# Designing a minibinder for a Kibdelosporangium aridum polyketide cyclase

The target is a polyketide cyclase / dehydrase and lipid transport protein from Kibdelosporangium aridum.

Target sequence: MAKQEFEVNAHSAAAPSRVYALLRDGSTWPVWSKLERFELEKASSPEPESVGAIRNFYTGRYKMREQVAELVQDKRFSYTLLSGLALKDYRADIDLTPNGEGTDIRWHTSFRPKVPGMGWIYRRALHKVTHEFAHMLAEYAGKH

Starting binder: EEEDEEEITPEELKEMLEFLKEMLEELKALRERYKKNGKDDYDADELYEELKELVEEFKKNPNDEDAVEKAEKVVFDVLALMANANQ

A model of the two together, with the target as the first chain:
């Protein structure tokens, strides 16, 4: 089995527009997540972080290069990983659904491991990290 | 917190151990490449020692939930290190 995928669900007290705004603004990711630095490598149009933009995030000595893949205002933020993890075809889709005054966050990730037959280990590791990010986003959005 | 998706069967624990040993060999190869280029990478050395200790922990207590959690973190760090080392 080459392709791996998983889904994380979290709930925020914040409205979808607030959660979406945090996702769209790469400079906020070091504020609400465990990432340490942000750099916009390639701007796009009509706004700098529109589809096609390349956003760099750093943690310690590691650099992750992400490309914005899909935007639906207040509903979906999607990105691919150009480099930064030793795997292939990484894509994340973050869907936001109103739930009362708050937001249900669905963070779905898919990728292909480089070592066949060991994909479930990669999936468990990345699922754990994504779970942490989704809940940190939900909590931060609701409190700020 | 207990998560339904974090329960590891005995067979999955064996696969995890084999995977960690494979990652240890890849890190060893990476460290040798750095040394041949006249370069020390403290992060690769530190991760190698951490992974080596984790393998020994699994050998002693293969059902240790702390070791599984550490393995999940280490796998992410190894994936990141190797991607950044290869450019």
């Amino acid at each position: 089995m080459a392709k791996q995928e998983f889904e994380v669900n979290a709930h925020s007290a914040a409205a979808p527009s607030r959660v979406y705004a945090l996702l769209r603004d790469g400079s906020t990711w070091p504020v609400w997540s465990k990432l340490e630095r942000f750099e916009l490598e390639k701007a796009s149009s009509p706004e700098p972080e529109s589809v096609g933009a390349i956003r760099n995030f750093y943690t310690g000595r590691y650099k992750m290069r992400e490309q914005v893949a899909e935007l639906v205002q207040d509903k979906r933020f999607s990105y691919t990983l150009l480099s930064g993890l030793a795997l292939k075809d990484y894509r994340a889709d973050i869907d936001l659904t109103p739930n009362g005054e708050g937001t249900d966050i669905r963070w779905h990730t898919s990728f292909r491991p480089k070592v066949p037959g060991m994909g479930w280990i990669y999936r468990r590791a990345l699922h754990k990290v994504t779970h942490e990010f989704a809940h940190m986003l939900a909590e931060y959005a609701g409190k700020h | 917190e207990e998560e339904d998706e974090e329960e590891i069967t005995p067979e999955e624990l064996k696969e995890m151990l084999e995977f960690l040993k494979e990652m240890l060999e890849e890190l060893k190869a990476l460290r040798e490449r750095y040394k041949k280029n006249g370069k020390d990478d403290y992060d690769a050395d530190e991760l190698y020692e951490e992974l080596k200790e984790l393998v020994e922990e699994f050998k002693k207590n293969p059902n240790d939930e702390d070791a599984v959690e550490k393995a999940e973190k280490v796998v992410f760090d190894v994936l990141a290190l190797m991607a950044n080392a290869n450019q």

All structures and outcomes here are predictions from a structural model, and none has been checked by experiment.

1. The first variant changes the binder's L to F at position 47 and F to W at position 76. Predicted affinity is lower than for the starting design, which remains the baseline. Originally, L47 grazes target Y62, while F76 rests against target M64, L85, L126 and V129. The variant cannot be placed reliably, so its contacts are unknown. Tryptophan may be too bulky for this hydrophobic patch, but either change could be responsible.

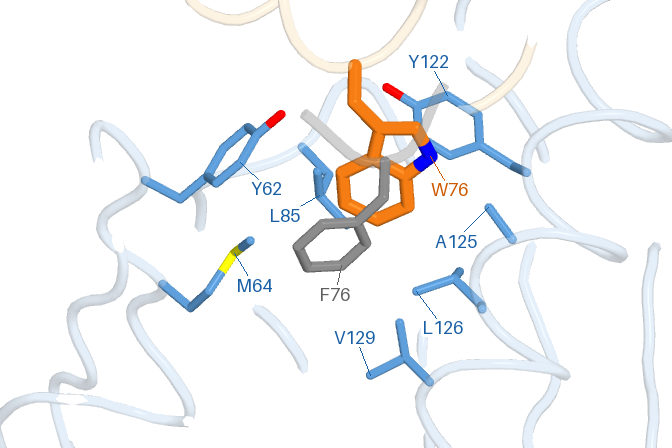
F to W at position 76 near target M64, L85, L126 and V129, with the old side chain gray, the new one orange and target residues blue. Each close-up shows one of several predicted models, with close polar atoms joined by dashes; the text counts only contacts that most of the models share.

2. Changing D to V at position 4 and K to D at position 73 gives a predicted gain, and this variant becomes the baseline. Position 4 makes no lasting contact either way. Binder K73 has none either, but D73 forms a salt bridge with target K128. Replacing a like charge with an opposite one plausibly explains the gain, although it is not tested alone.

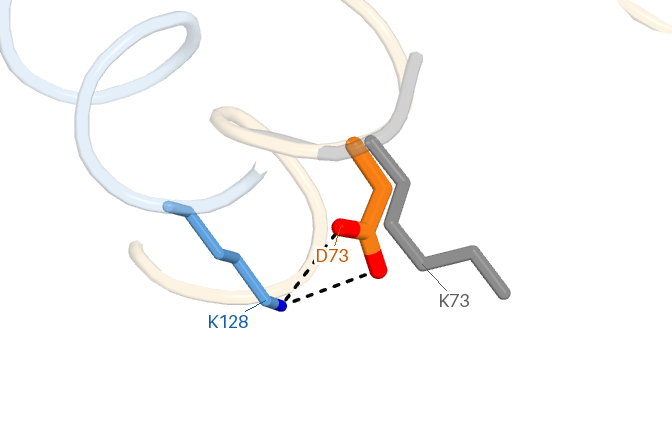
K to D at position 73, with target K128.

3. A variant with F to W at position 19 and L to F at position 79 underperforms in silico. Binder W19 keeps the packing on target M118, I121 and Y122 and adds a hydrogen bond to Y122. Binder F79 still touches Y122, but trades target A86, including a backbone hydrogen bond, for L85 and L87. Binder N84 also loses its hold on target Y62 and K63, suggesting that the extra bulk displaces this end of the third helix.

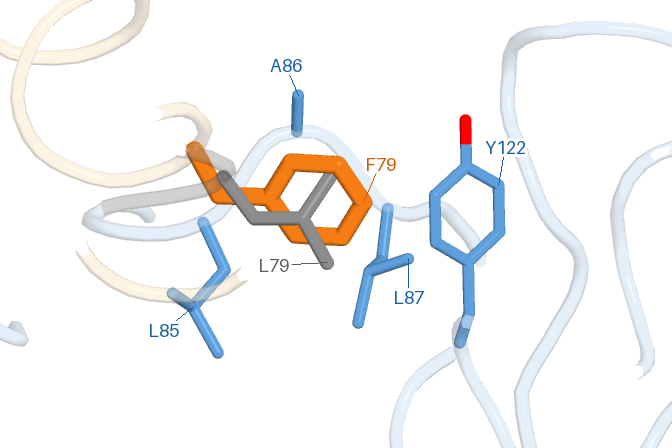
L to F at position 79, with target L85, A86, L87 and Y122.

4. With I to L at position 8, in the binder's opening loop, predicted affinity is higher. Isoleucine lies against target R124 only, whereas leucine also reaches W120, and binder E5 now packs on R124. Branching farther from the backbone probably lets leucine cover more of this surface. L8 joins the baseline.

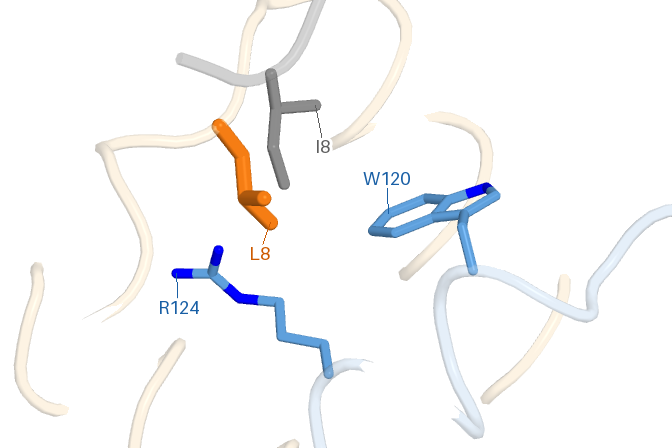
I to L at position 8, with target W120 and R124.

5. Changing E to G at position 2 and E to L at position 5 leaves predicted affinity about the same, so neither is kept. Position 2 has no stable contact in either form. Binder L5 still packs on target R124, but gives up the glutamate's salt bridges to R123 and R124 and its hydrogen bond to H127. Such bonds from a presumably flexible, exposed loop may be worth little.

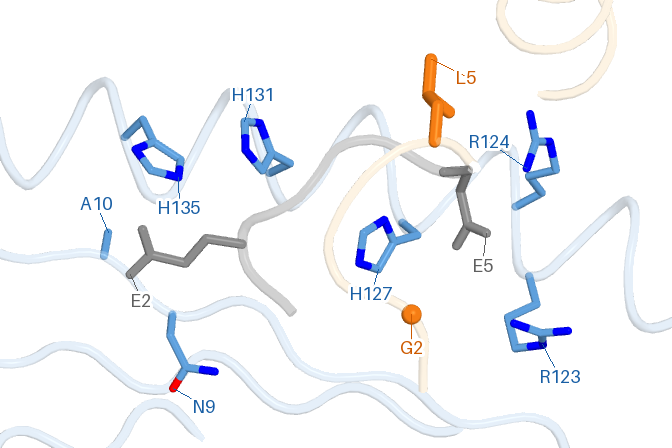
E to L at position 5 and E to G at position 2, with target residues including R123, R124 and H127.

6. The variant with V to A at position 68 and V to E at position 75 comes out far behind in the prediction. In the baseline's third helix, V68 only brushes target R124, while V75 sits against target I121 and A125. No dependable binding geometry emerges for the variant. Burying a charge against those nonpolar residues is a likely cost, though the alanine may contribute.

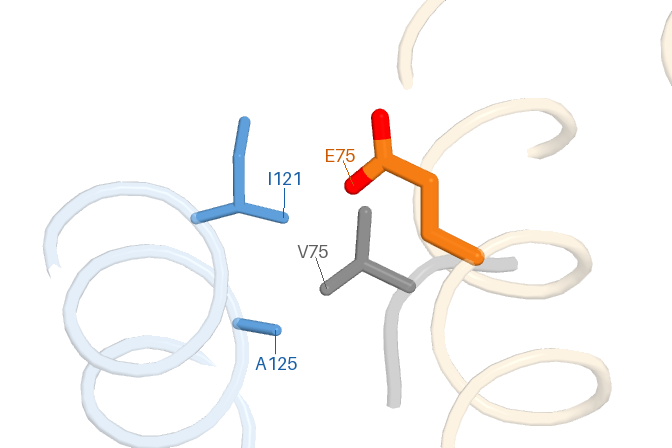
V to E at position 75, with target I121 and A125.

7. Together, E to D at position 69 and F to Y at position 76 outperform the baseline in silico, and both are carried forward. Binder D69 keeps the backbone hydrogen bond to target K128 and adds a salt bridge to it. Binder Y76 retains target L85 and V129 but loses L126, and binder E15 gains packing on target M118. The new charge pair is an appealing explanation, but the two changes cannot be separated.

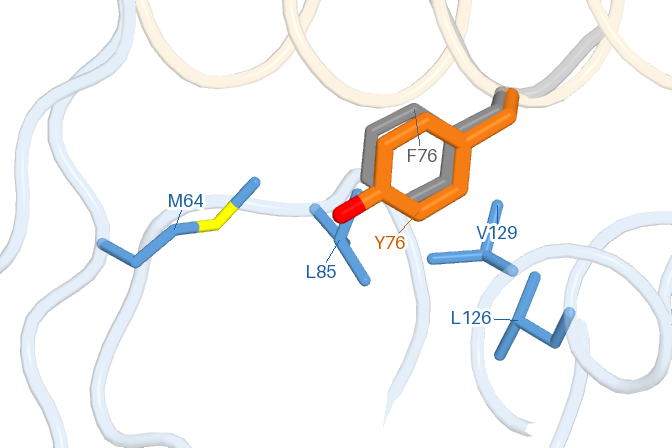
F to Y at position 76, with target M64, L85, L126 and V129.

8. Changing E to Q at position 72 and L to M at position 81 brings a predicted loss. Binder Q72 packs on target R124 and K128 as glutamate does, but the neutral amide cannot make the salt bridge to R124. Binder M81, like leucine, lies against target Y62. The missing charge is the more evident suspect.

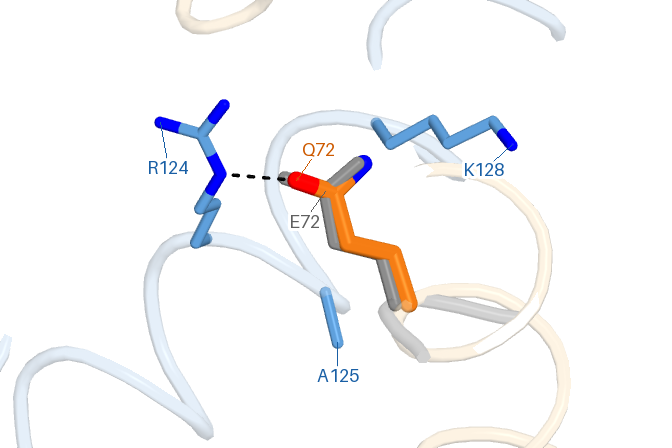
E to Q at position 72, with target R124, A125 and K128.

9. For E to F at position 3, the prediction is essentially level, and the baseline stands. The binder exchanges a hydrogen bond to target H127 for ring packing on H127, K128 and H131. The two may offset each other, or this part of the loop may simply contribute little.

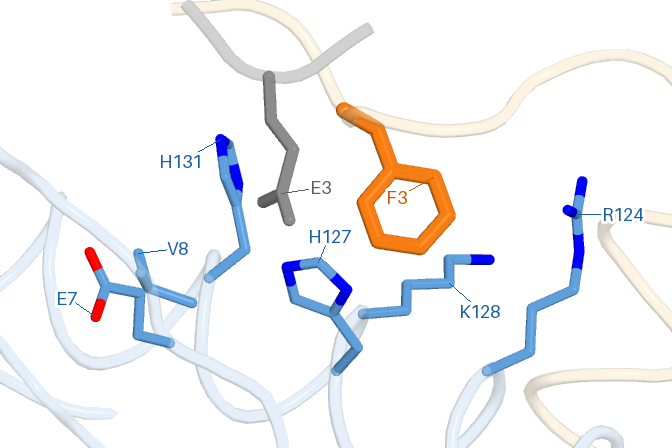
E to F at position 3, with target residues including H127, K128 and H131.

10. Predicted affinity is much lower with A to F at position 83. The binder's alanine fits against the target loop at G84 and L85, and phenylalanine touches these as well as target S83 and A86. The added contacts do not explain the loss. One inference is that the helix approaches this loop too closely to accommodate a ring without strain.

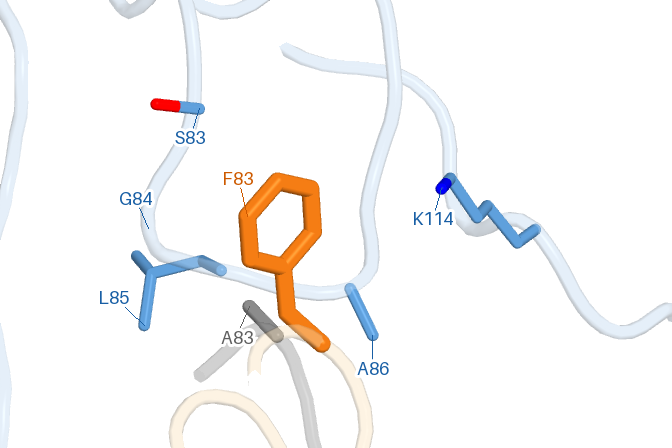
A to F at position 83, with target S83, G84, L85 and A86.

11. Pairing Y to R at position 76 with A to L at position 83 produces a large predicted loss. The modelled placement is too uncertain to give contacts. Arginine puts a charge where the binder's ring meets target L85 and V129, and leucine enlarges the side chain facing target G84 and L85. Either could disrupt the fit.

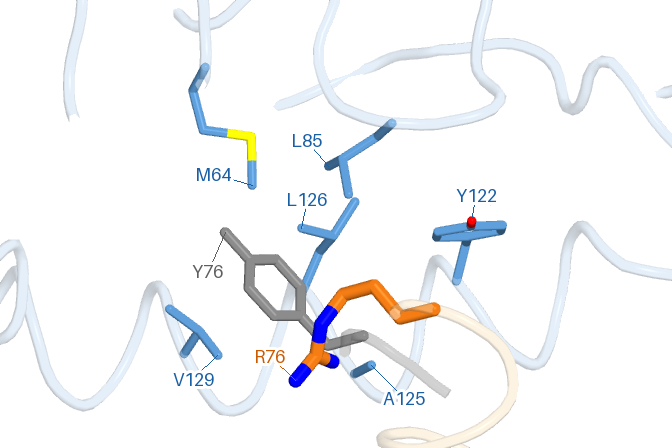
Y to R at position 76, with target residues including L85, L126 and V129.

12. A variant carrying L to W at position 47 and D to G at position 69 strongly underperforms in silico, and no trustworthy complex is obtained. Glycine removes the salt bridge to target K128 and may loosen the binder's third helix. Binder L47 hardly reaches target Y62, so a large ring there might instead disturb the binder's own packing. Both aromatic replacements at 47 come with another change, leaving the cause open.

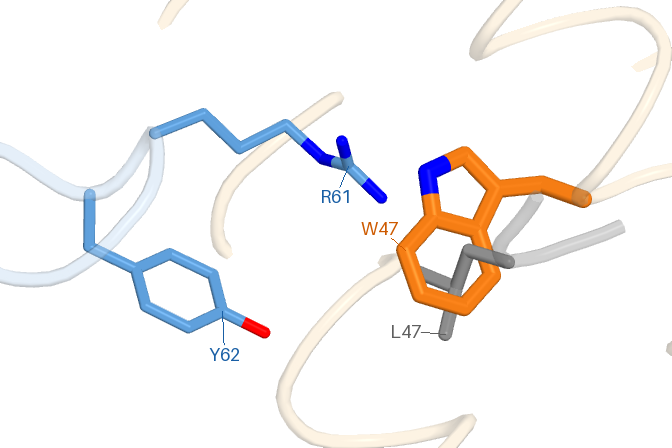
L to W at position 47, with target R61 and Y62.

13. On its own, E to D at position 72 comes out behind in the prediction. The binder's aspartate keeps the packing and salt bridge with target R124 but no longer packs on K128. Taken with the glutamine in variant 8, this suggests that the position needs both the charge and the length of glutamate.

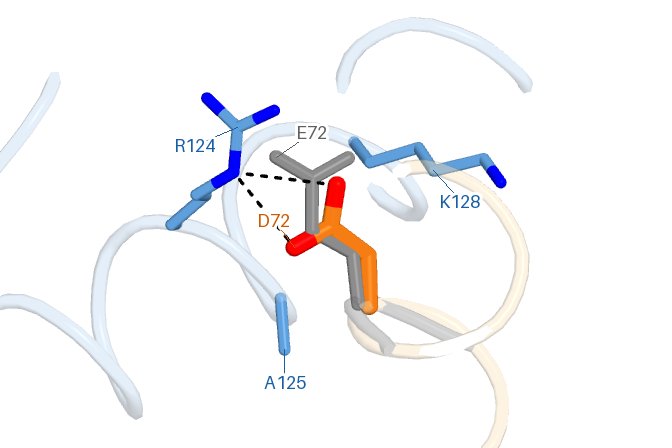
E to D at position 72, with target R124, A125 and K128.

14. With L to N at position 8 and E to D at position 15, predicted affinity is far lower. Binder N8 hydrogen-bonds to target R124 but abandons leucine's packing on W120 and R124. The shorter D15 loses glutamate's hydrogen bond to target W120 and only skims M118. Binder E5 also loses its salt bridge to R124, and binder E72 its packing on K128. Both changes weaken contact with W120, which probably matters.

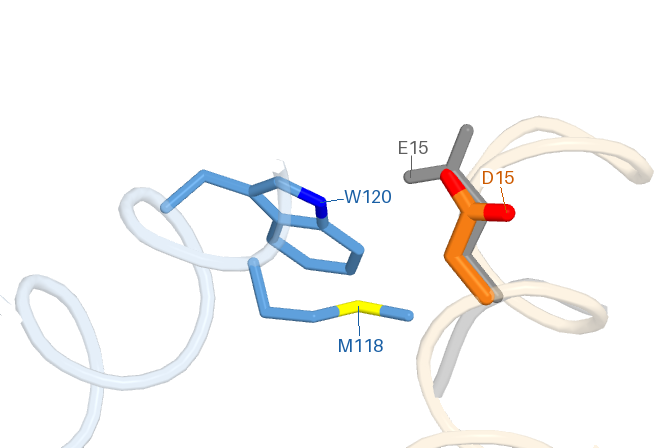
E to D at position 15, with target M118 and W120.

15. Changing L to I at position 8 and Y to Q at position 76 results in a large predicted loss. The binder docks differently, with I8 touching target W120 but not R124. Binder Q76 hydrogen-bonds to target Y122 instead of covering L85 and V129. Variant 4 already favors leucine at position 8, and losing the ring at 76 may remove an anchor for the original orientation.

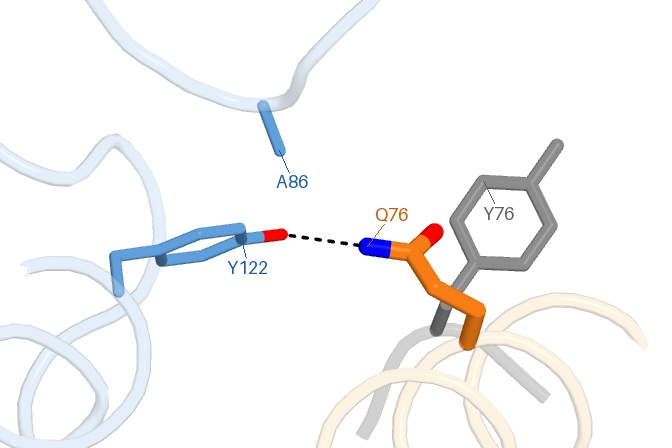
Y to Q at position 76, with the old binder laid onto the new pose and target A86 and Y122 drawn.

16. The variant with D to E at position 41 and A to R at position 80 roughly ties in the prediction and is not adopted. Binder E41 loses the salt bridge to target R61, but binder D40 takes over that role. Binder R80 keeps alanine's contact with target Y62 and extends to M64. This edge of the interface appears able to rearrange at little cost.

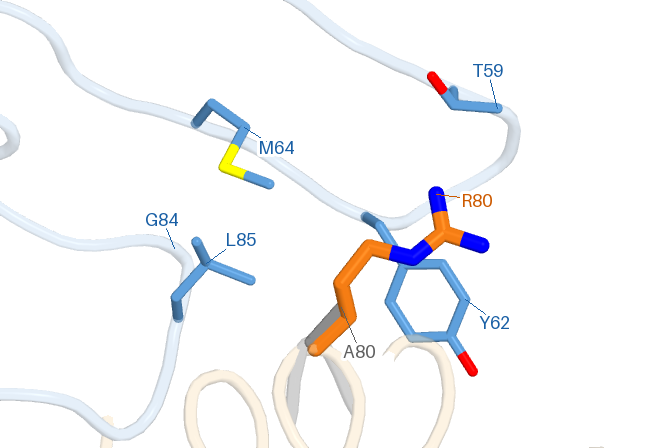
A to R at position 80, with target residues including Y62 and M64.

17. Changing E to P at position 3 and E to F at position 5 makes no appreciable difference to predicted affinity, and the baseline is unchanged. Binder P3 packs on target H131 in place of the hydrogen bond to H127. Binder F5 loses the salt bridge to target R124 and only grazes it, while binder E1 gains a backbone hydrogen bond to H131. Again, the tip of the loop seems tolerant.

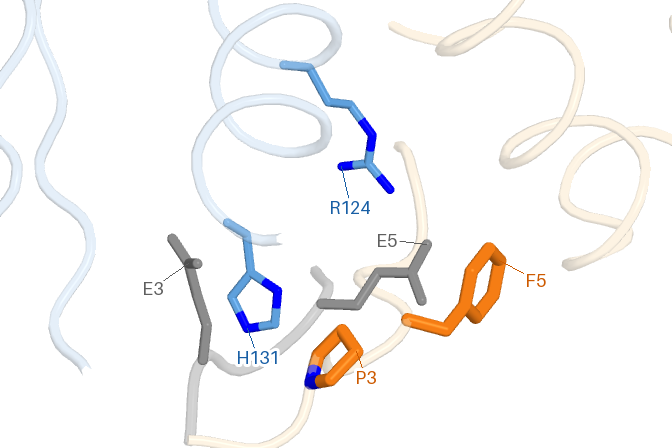
E to P at position 3 and E to F at position 5, with the old binder laid onto the new pose and target R124 and H131 drawn.

The best design is variant 7, which carries V4, L8, D69, D73 and Y76. Its predicted affinity is far higher than that of the starting design, and its interface is modelled with confidence.

Final binder: EEEVEEELTPEELKEMLEFLKEMLEELKALRERYKKNGKDDYDADELYEELKELVEEFKKNPNDEDAVDKAEDVVYDVLALMANANQ

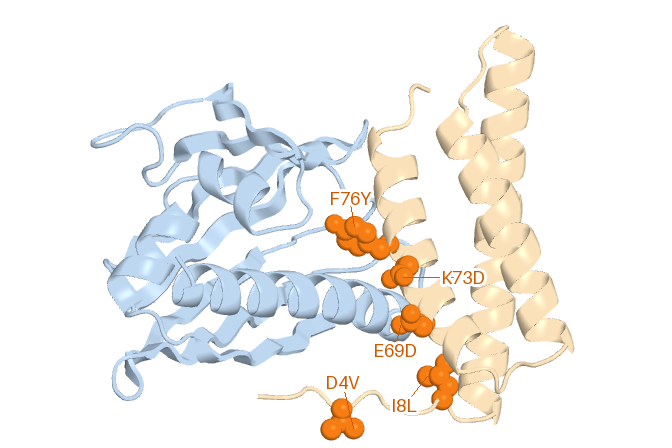
The final complex, with the target pale blue, the binder pale orange and side chains that differ from the start as orange spheres.

The predictions favor a binder that covers the target's hydrophobic surface and meets the neighboring positive charges with acids. Binder L8, E12, E15, M16 and F19 gather around target M118, W120, I121 and Y122, with leucine preferred at 8 and glutamate's reach apparently useful at 15. On the third helix, the favored set is a nonpolar V75 against target I121 and A125, tyrosine or phenylalanine at 76 against L85 and V129, L79 against A86 and Y122, and a small alanine at 83. Binder N84 holds target Y62 and the K63 backbone. Glutamate at 72 pairs with target R124, and aspartates at 69 and 73 with target K128.

The clearest things to avoid, each tested alone, are a bulky ring at binder position 83 and a shorter acid at 72. Paired changes also argue, less directly, against a charge at 75, a non-aromatic polar residue or tryptophan at 76, glycine at 69, short polar residues at 8 and 15, and larger rings at 19, 47 and 79. Binder positions 2, 3, 5, 41 and 80 appear tolerant, with no predicted gain from the changes tried there.